Tuning a minibinder against a bacterial hydrolase

We start with an 85-residue minibinder that lays two helices and its N-terminal loop against a bacterial haloacid dehalogenase domain protein hydrolase. Every complex here is a computer model, and every outcome is a prediction drawn from such models.

The target: MQVFFLPEVINGLIFDVDLTLYENREYYESMGPLMTERLAEEKGLSVEEMKAELDAVQKKYQAENDGRKLSIGNLFHRFGISFEENVRWRAELFQPEAYLSEDQQLIETLKVLQKHFKIAAVSNNATAIVERTLQVLGVAPFFESTIGLDISLKSKPTMIPFNMTAEKLNLPVTEIVSIGDRVEIDLELPMKHGMGGILIEKIADVYQLPEVLLKTNRNA

The starting binder: MSRFEFFSKEEIRELAANHIRLAGEYPENFREFLQERLEEAEEDGFSEEEEEELERARERARRSVDSALKNALYILRELEEEEEQ

Structure prediction before any mutation:
Amino acid sequence: MQVFFLPEVINGLIFDVDLTLYENREYYESMGPLMTERLAEEKGLSVEEMKAELDAVQKKYQAENDGRKLSIGNLFHRFGISFEENVRWRAELFQPEAYLSEDQQLIETLKVLQKHFKIAAVSNNATAIVERTLQVLGVAPFFESTIGLDISLKSKPTMIPFNMTAEKLNLPVTEIVSIGDRVEIDLELPMKHGMGGILIEKIADVYQLPEVLLKTNRNA
Amino acid sequence: MSRFEFFSKEEIRELAANHIRLAGEYPENFREFLQERLEEAEEDGFSEEEEEELERARERARRSVDSALKNALYILRELEEEEEQ
Repeated sequence: MQVFFLPEVINGLIFDVDLTLYENREYYESMGPLMTERLAEEKGLSVEEMKAELDAVQKKYQAENDGRKLSIGNLFHRFGISFEENVRWRAELFQPEAYLSEDQQLIETLKVLQKHFKIAAVSNNATAIVERTLQVLGVAPFFESTIGLDISLKSKPTMIPFNMTAEKLNLPVTEIVSIGDRVEIDLELPMKHGMGGILIEKIADVYQLPEVLLKTNRNA
Repeated sequence: MSRFEFFSKEEIRELAANHIRLAGEYPENFREFLQERLEEAEEDGFSEEEEEELERARERARRSVDSALKNALYILRELEEEEEQ
């Protein structure tokens, strides 16, 4: 766990989901191949041919944009796949129930946090998949807001899903901590706009959040 | 636990300056919002629903200013303590 910044007063937590609330890499790593296989089918290409074309577009973009990568949604959009189609494919192809199970320690963690903070999720995944993931983990009832790509219509890193969440929670961004597994995607931009930031490196880091956050909350 | 565990002294200063700037932006954003609603208002004024929305927005703006200023002072105090070590 890396604690980058904690506001003086904290009333809300925004969690990333994939590799933040679970650490099953087999599930996470299944997503890319499933989407690529679906795109190859749509384009009438072999999977190997489709990977080569995706890689070429990504390399060109990185060369022109200081090494920055396109999100999968934006990459697929360049191949004529709308965000709506991308979201629909995710909902059809991804199977959190096949890889994940109830996490009792996560449940107990969020029970403690819920007493002090409003809890929300912001994800670049489809909202339906986020909700199914939270249900399989046993933690869906703790989340007051869940915003996936189909709701924000913009991938992280942008402020759109974070601002939508802050409005839904009726909290200032300066009283919210963003919690995720990727600095450049989940933390950097929110912190620039006044949020706190915590990097999750493993699920055990999430279990430690009550000790970290309750020691520093001055408004309770 | 340190709230700035991975920040340089310069980055901590930039974070404080950012919160000071945000404290100025929040009132201006609300003023613009209110001015737009005033221009769109019916001759009778605002409905009850519109008044409730405006009051929620006003309260969020007030909390945002207060929170940003508290953060700025807190960040600067932490910077002073770090320099003494």

The binder's loop runs beside the target's N-terminal strand, around Phe4 and Phe5. Helix 1 reaches the target's Lys192 to Gly194, and helix 2 crosses the loop from Asn170 to Glu175. Each trial makes swaps in the parent sequence, meaning the best binder up to that point.

Trial 1. We change the binder by F4V+S64A, and what follows is a large predicted enhancement of binding. The binder's Phe4 rested on the target's Phe5, whereas valine only grazes the strand. Position 64 stays marginal. Binder Glu5 now meets the target's Val3, although Arg3 and Ser67 lose hydrogen bonds. Perhaps less bulk lets the loop settle, but we cannot separate the swaps. Both are carried forward.

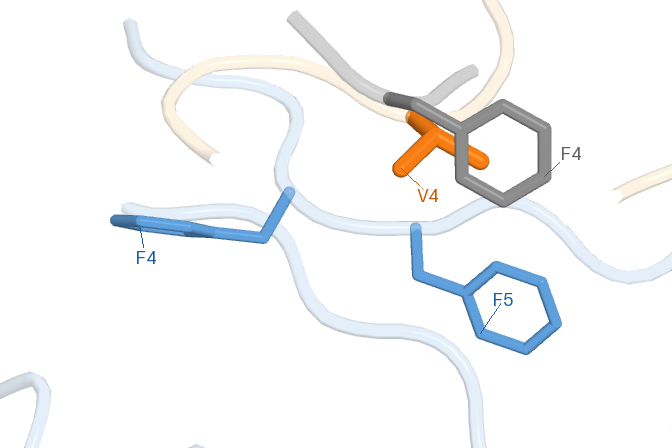
F4V beside the target's Phe4 and Phe5, with the old side chain gray, the new one orange and target residues blue. Throughout, dashed lines are the polar contacts of just the one model drawn; the description keeps to bonds found in a majority of the models.

Trial 2. Provided E5Q+F6N+R37K is present, the binder's hold is expected to tighten. Gln5 keeps the contact with target Val3 and adds a backbone-to-backbone hydrogen bond with target Phe4. Asn6 gives up phenylalanine's contact with Gln2 but hydrogen-bonds to the Val3 backbone, and binder Phe7 gains the target's Met191. Lys37 is off the interface. Closer pairing with the strand is a plausible explanation, and all three swaps stay.

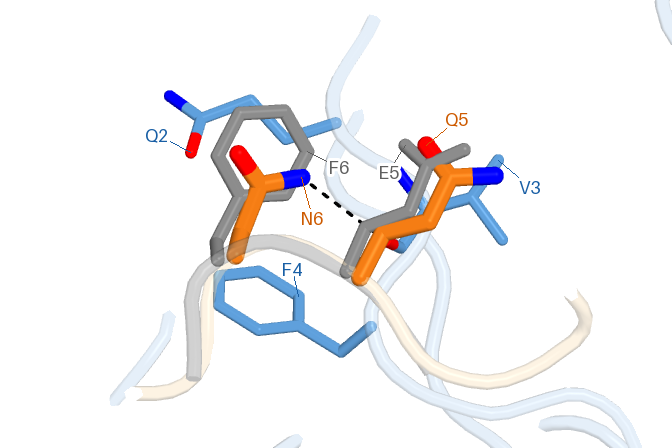
F6N and E5Q alongside the target's Gln2, Val3 and Phe4.

Trial 3. Under F7L+R56W+R63K+K70L, modelled binding is worse. Leu7 still touches target Phe4 but misses Met191. Lys63 lies against target Pro172 without arginine's salt bridge to Glu175. Trp56 and Leu70 keep their predecessors' partners, target Asn170 and Glu8, though Leu70 removes a positive charge beside that acid. Any of these could contribute, and the parent sequence stands.

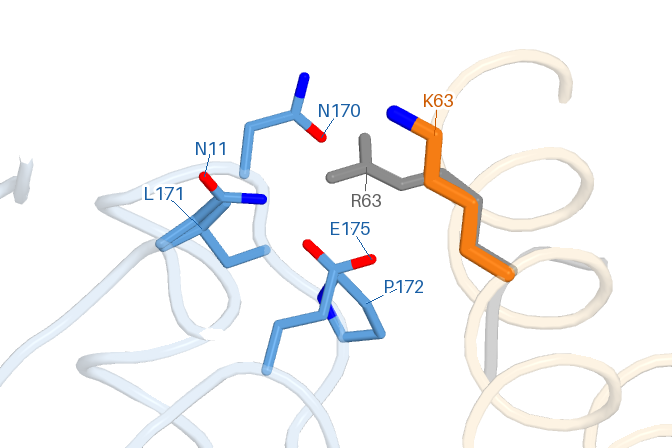
R63K near the target's Asn170, Pro172 and Glu175.

Trial 4. Versus the parent sequence, the Y74Q variant is probably the stronger binder. Tyrosine only brushed the target's Leu6, and glutamine only brushes Glu8. A smaller polar side chain may suit this edge, but the contacts do not explain the gain. We keep Gln74.

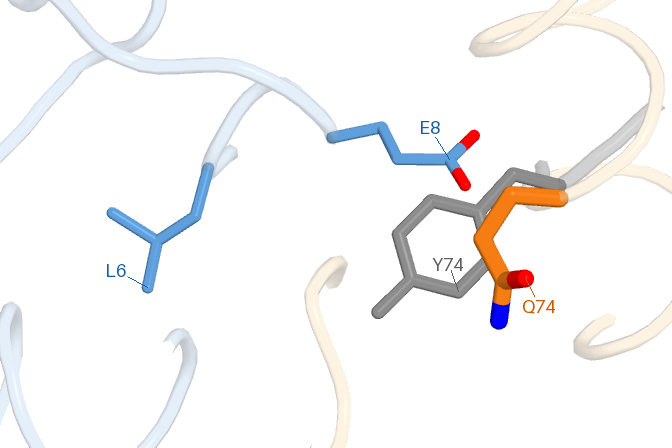
Y74Q with the target's Leu6 and Glu8.

Trial 5. The Q5Y+L22H pair sharply reduces predicted affinity. Tyr5 preserves glutamine's interactions and adds contact with target Phe4. His22 stays against target His193 and hydrogen-bonds to the Lys192 backbone, while binder Asn18 loses its bond there. Notice that new contacts need not mean a better design. The rings may fit poorly, though the cause is unclear, and we drop both.

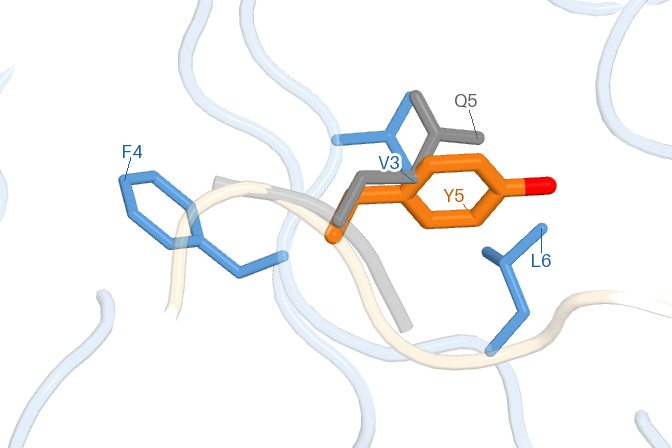
Q5Y against the target's Val3, Phe4 and Leu6.

Trial 6. Introducing F33Y leaves predicted affinity about where it was. Neither ring at this helix 1 position makes lasting contact with the target, so the added hydroxyl presumably has nothing to offer binding. Phe33 remains.

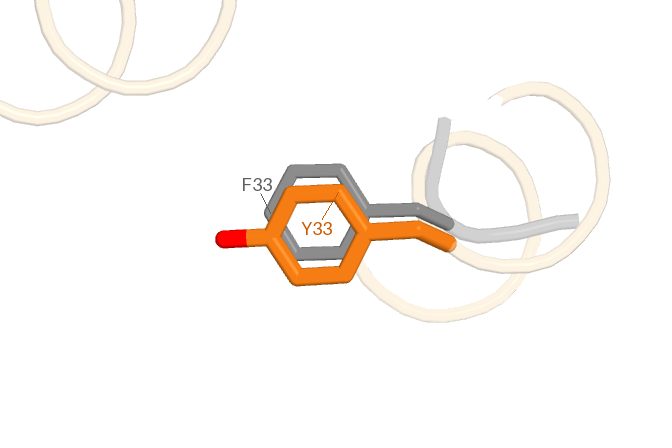
F33Y, with no target residue close enough to show.

Trial 7. We change the binder by L15F+R21Y+L22K+Y26T, and predicted binding is severely impaired. In the parent sequence, Leu15 meets target Phe5, Arg21 skims Lys192, Leu22 meets His193, and Tyr26 covers Val173 and Thr174. The variant cannot be placed reliably, so we have no new contacts to read. Reshaping so much of helix 1's binding face may spoil its fit. We discard the set.

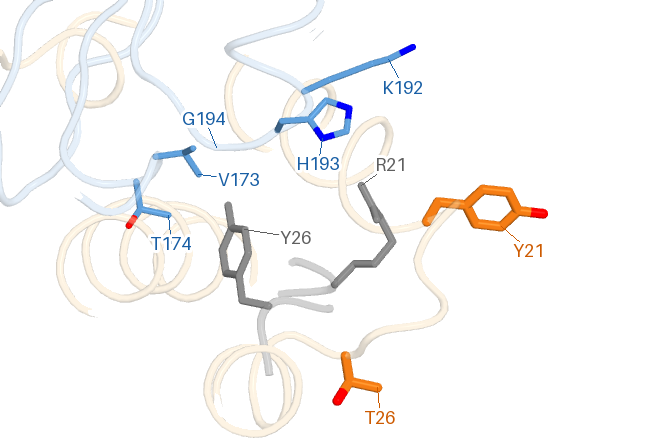
Y26T and R21Y, overlaid on the earlier pose, near the target's Val173, Thr174 and Lys192 to Gly194.

Trial 8. With H19Q+L22V+A68G+E84A present, the modelled hold tightens. Gln19 retains histidine's contacts with target Phe5 and Gly194, and its amide adds a hydrogen bond to the Gly194 backbone. Val22 touches Gly194 as well as His193, and binder Arg21 now bonds to the Lys192 backbone. Gly68 remains peripheral, and Ala84 is off the interface. Helix 1 seems better seated, though no single swap can take the credit. All four go forward.

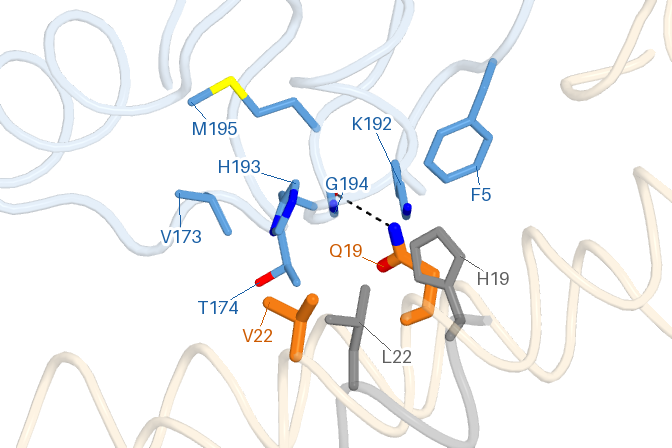
H19Q and L22V facing the target's Phe5, His193 and Gly194.

Trial 9. Under Y26A+F33Y, predicted binding is essentially unaffected. Alanine gives up tyrosine's contacts with target Pro172 and Val173, including a hydrogen bond to the Val173 backbone, and Tyr33 again touches nothing steadily. Binder Asn18 also loses its hydrogen bond. New contacts, Val22 with target Thr174 and Arg60 with Leu171, may compensate. Tyr26 appears dispensable here, but without a gain the parent sequence stays.

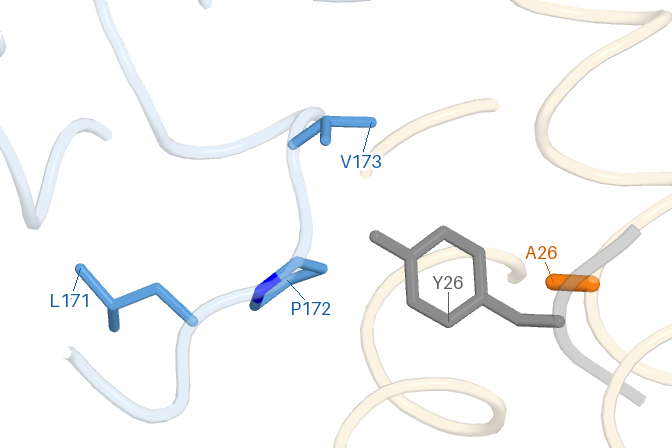
Y26A beside the target's Leu171, Pro172 and Val173.

Trial 10. Versus the parent sequence, the D44N variant is probably an equally good binder. This loop position stays clear of the target with either residue, which may be why removing its charge matters so little. We keep Asp44.

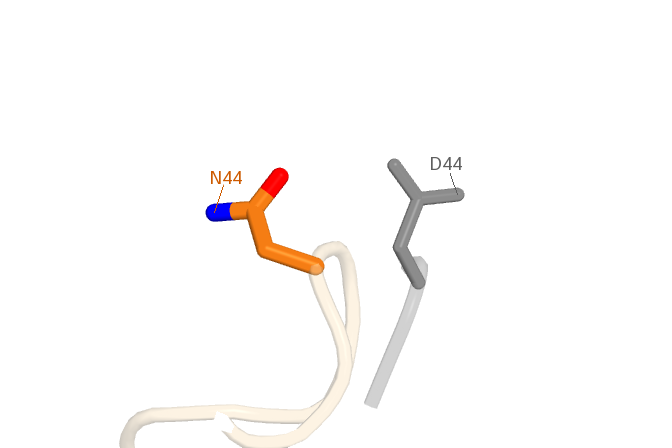
D44N, with the old binder overlaid on the new pose and no target residue nearby.

Trial 11. The E55L swap is about neutral for predicted affinity. Neither side chain at this helix 2 site engages the target. Elsewhere, binder Arg60 picks up Leu171 and Val22 lets go of Gly194, with no evident net benefit. Glu55 stays.

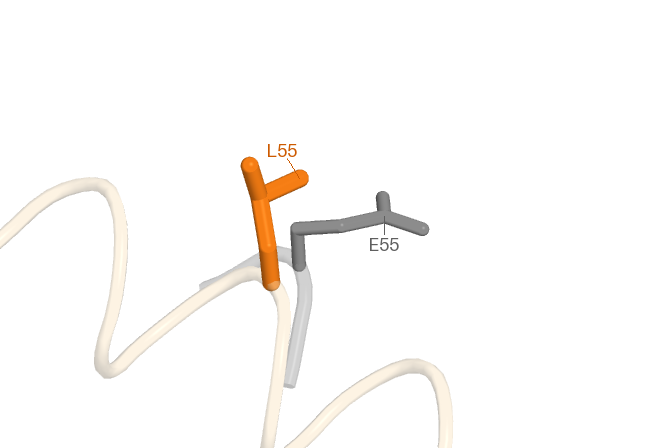
E55L, with no target residue within drawing range.

Trial 12. Introducing G24E+F33Y keeps computed affinity roughly level. Both helix 1 positions are out of steady contact before and after, and Arg60 and Val22 shift just as in the previous trial. Neither swap is adopted.

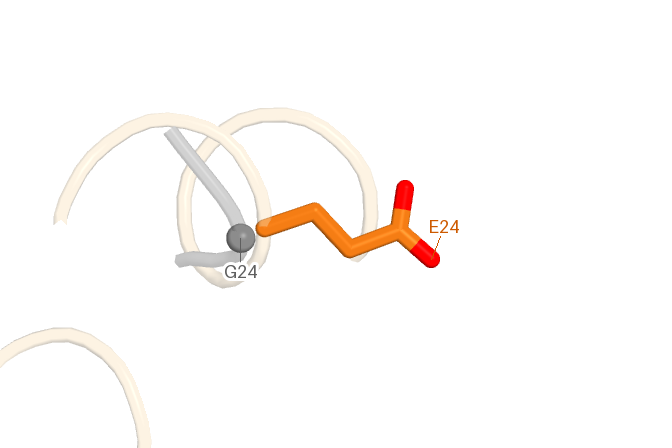
G24E, shown without target residues because none is close.

Trial 13. We change the binder by N6F+Y26A+R60K+R63K, and what follows is a large predicted impairment. Lys60 trades arginine's hydrogen bond to target Asn170 for contact with Leu171 and Pro172. Lys63 touches Glu175 but again forms no salt bridge. Phe6 adds target Val183, while binder Arg3 loses hold of Leu6 and Pro7. Ala26 sheds tyrosine's contacts, which was tolerated earlier. Suspicion therefore falls on the disturbed loop and the lysines, which lack arginine's broad hydrogen-bonding group. The parent sequence stands.

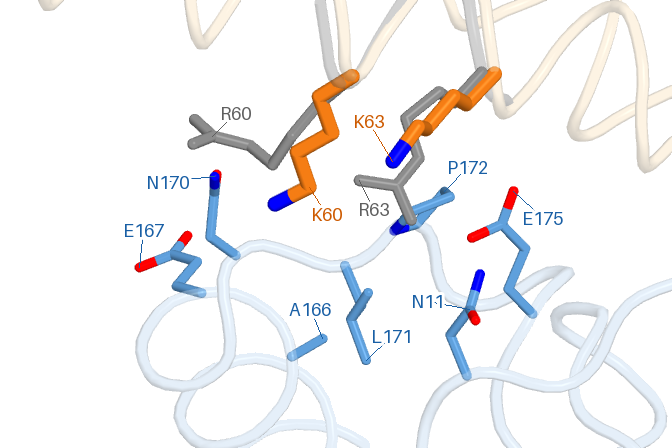
R60K and R63K along the target's Asn170, Leu171, Pro172 and Glu175.

Trial 14. Provided F7Y+Q19E+R21A+Q74A is present, the hold is expected to loosen. Tyr7 misses target Met191, as leucine did. Glu19 stays against Phe5 and Gly194 but loses the hydrogen bond, plausibly because a carboxylate cannot donate to a backbone carbonyl. Ala21 forfeits the bond to Lys192, Ala74 remains marginal, and binder Leu15 slips off Phe5. We cannot apportion the loss, and keep none of these.

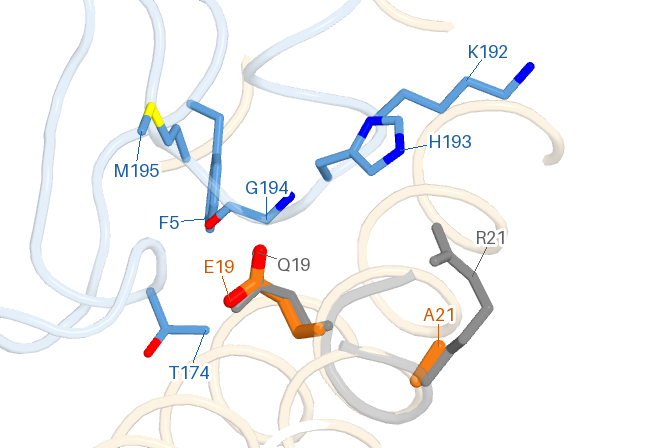
Q19E and R21A near the target's Phe5, Lys192 and Gly194.

Trial 15. Under Q19L+R21M+Q74N, predicted binding is far worse. No dependable binding arrangement emerges, so the new contacts are unknown. Leucine and methionine cannot supply the side-chain hydrogen bonds that Gln19 and Arg21 make to the target's Gly194 and Lys192 backbone. That seems a likelier cause than shortening the peripheral Gln74. We set the variant aside.

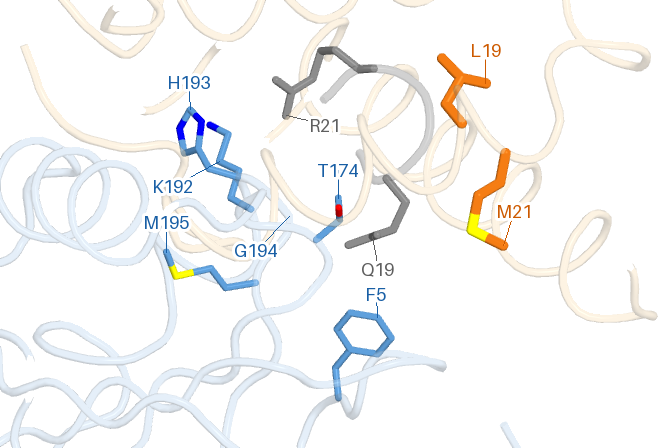
Q19L and R21M, overlaid on the earlier pose, by the target's Phe5, Lys192 and Gly194.

Trial 16. Versus the parent sequence, the V4M variant is probably the weaker binder. Valine grazed the target's Phe4 and Phe5, while methionine finds no lasting partner. Next door, binder Arg3 loses its hydrogen bonds to the Leu6 and Pro7 backbone. A compact, branched residue may shape this loop better than either methionine or the original phenylalanine. Val4 stays.

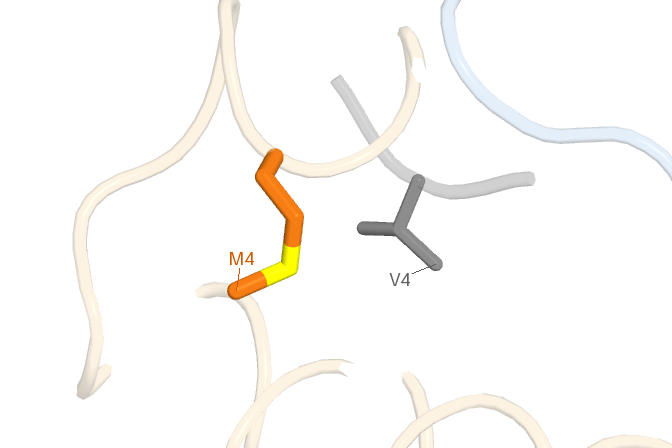
V4M, with the old binder overlaid on the new pose and no target residue close enough to draw.

The best design overall is the one from trial 8, carrying F4V+E5Q+F6N+H19Q+L22V+R37K+S64A+A68G+Y74Q+E84A. It has a confidently modelled interface and is predicted to bind far better than the start.

The final binder: MSRVQNFSKEEIRELAANQIRVAGEYPENFREFLQEKLEEAEEDGFSEEEEEELERARERARRAVDSGLKNALQILRELEEEEAQ

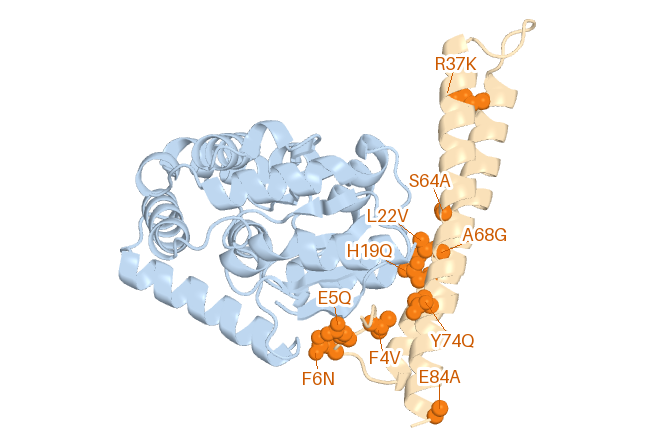
The final complex, with the target pale blue, the binder pale orange and side chains that differ from the start as orange spheres.

So what does this target want? Along its N-terminal segment, the predictions favor a binder loop with Arg3 holding the backbone and pairing with target Glu8, a compact Val4, polar Gln5 and Asn6, and Phe7 reaching Met191. The binder's hydrophobic Leu15 and Ile75 cover target Phe5.

Around the target's Lys192 to Gly194, they favor hydrogen-bond donors on helix 1, namely Asn18, Gln19 and Arg21, beside a modest aliphatic residue at 22. On helix 2, they favor arginines at 60 and 63 for target Asn170 and Glu175, polar Ser67 and Asn71 near Thr174, and glutamine over tyrosine at 74.

The swaps to avoid, on these predictions, are bulk at binder position 4, lysines replacing those arginines, loss of the donors at 19 and 21, and histidine or lysine at 22. Only position 4 among these was tested alone, so the rest remain inferences. Changing side chains away from the interface, at 24, 33, 44 or 55, brings no predicted gain.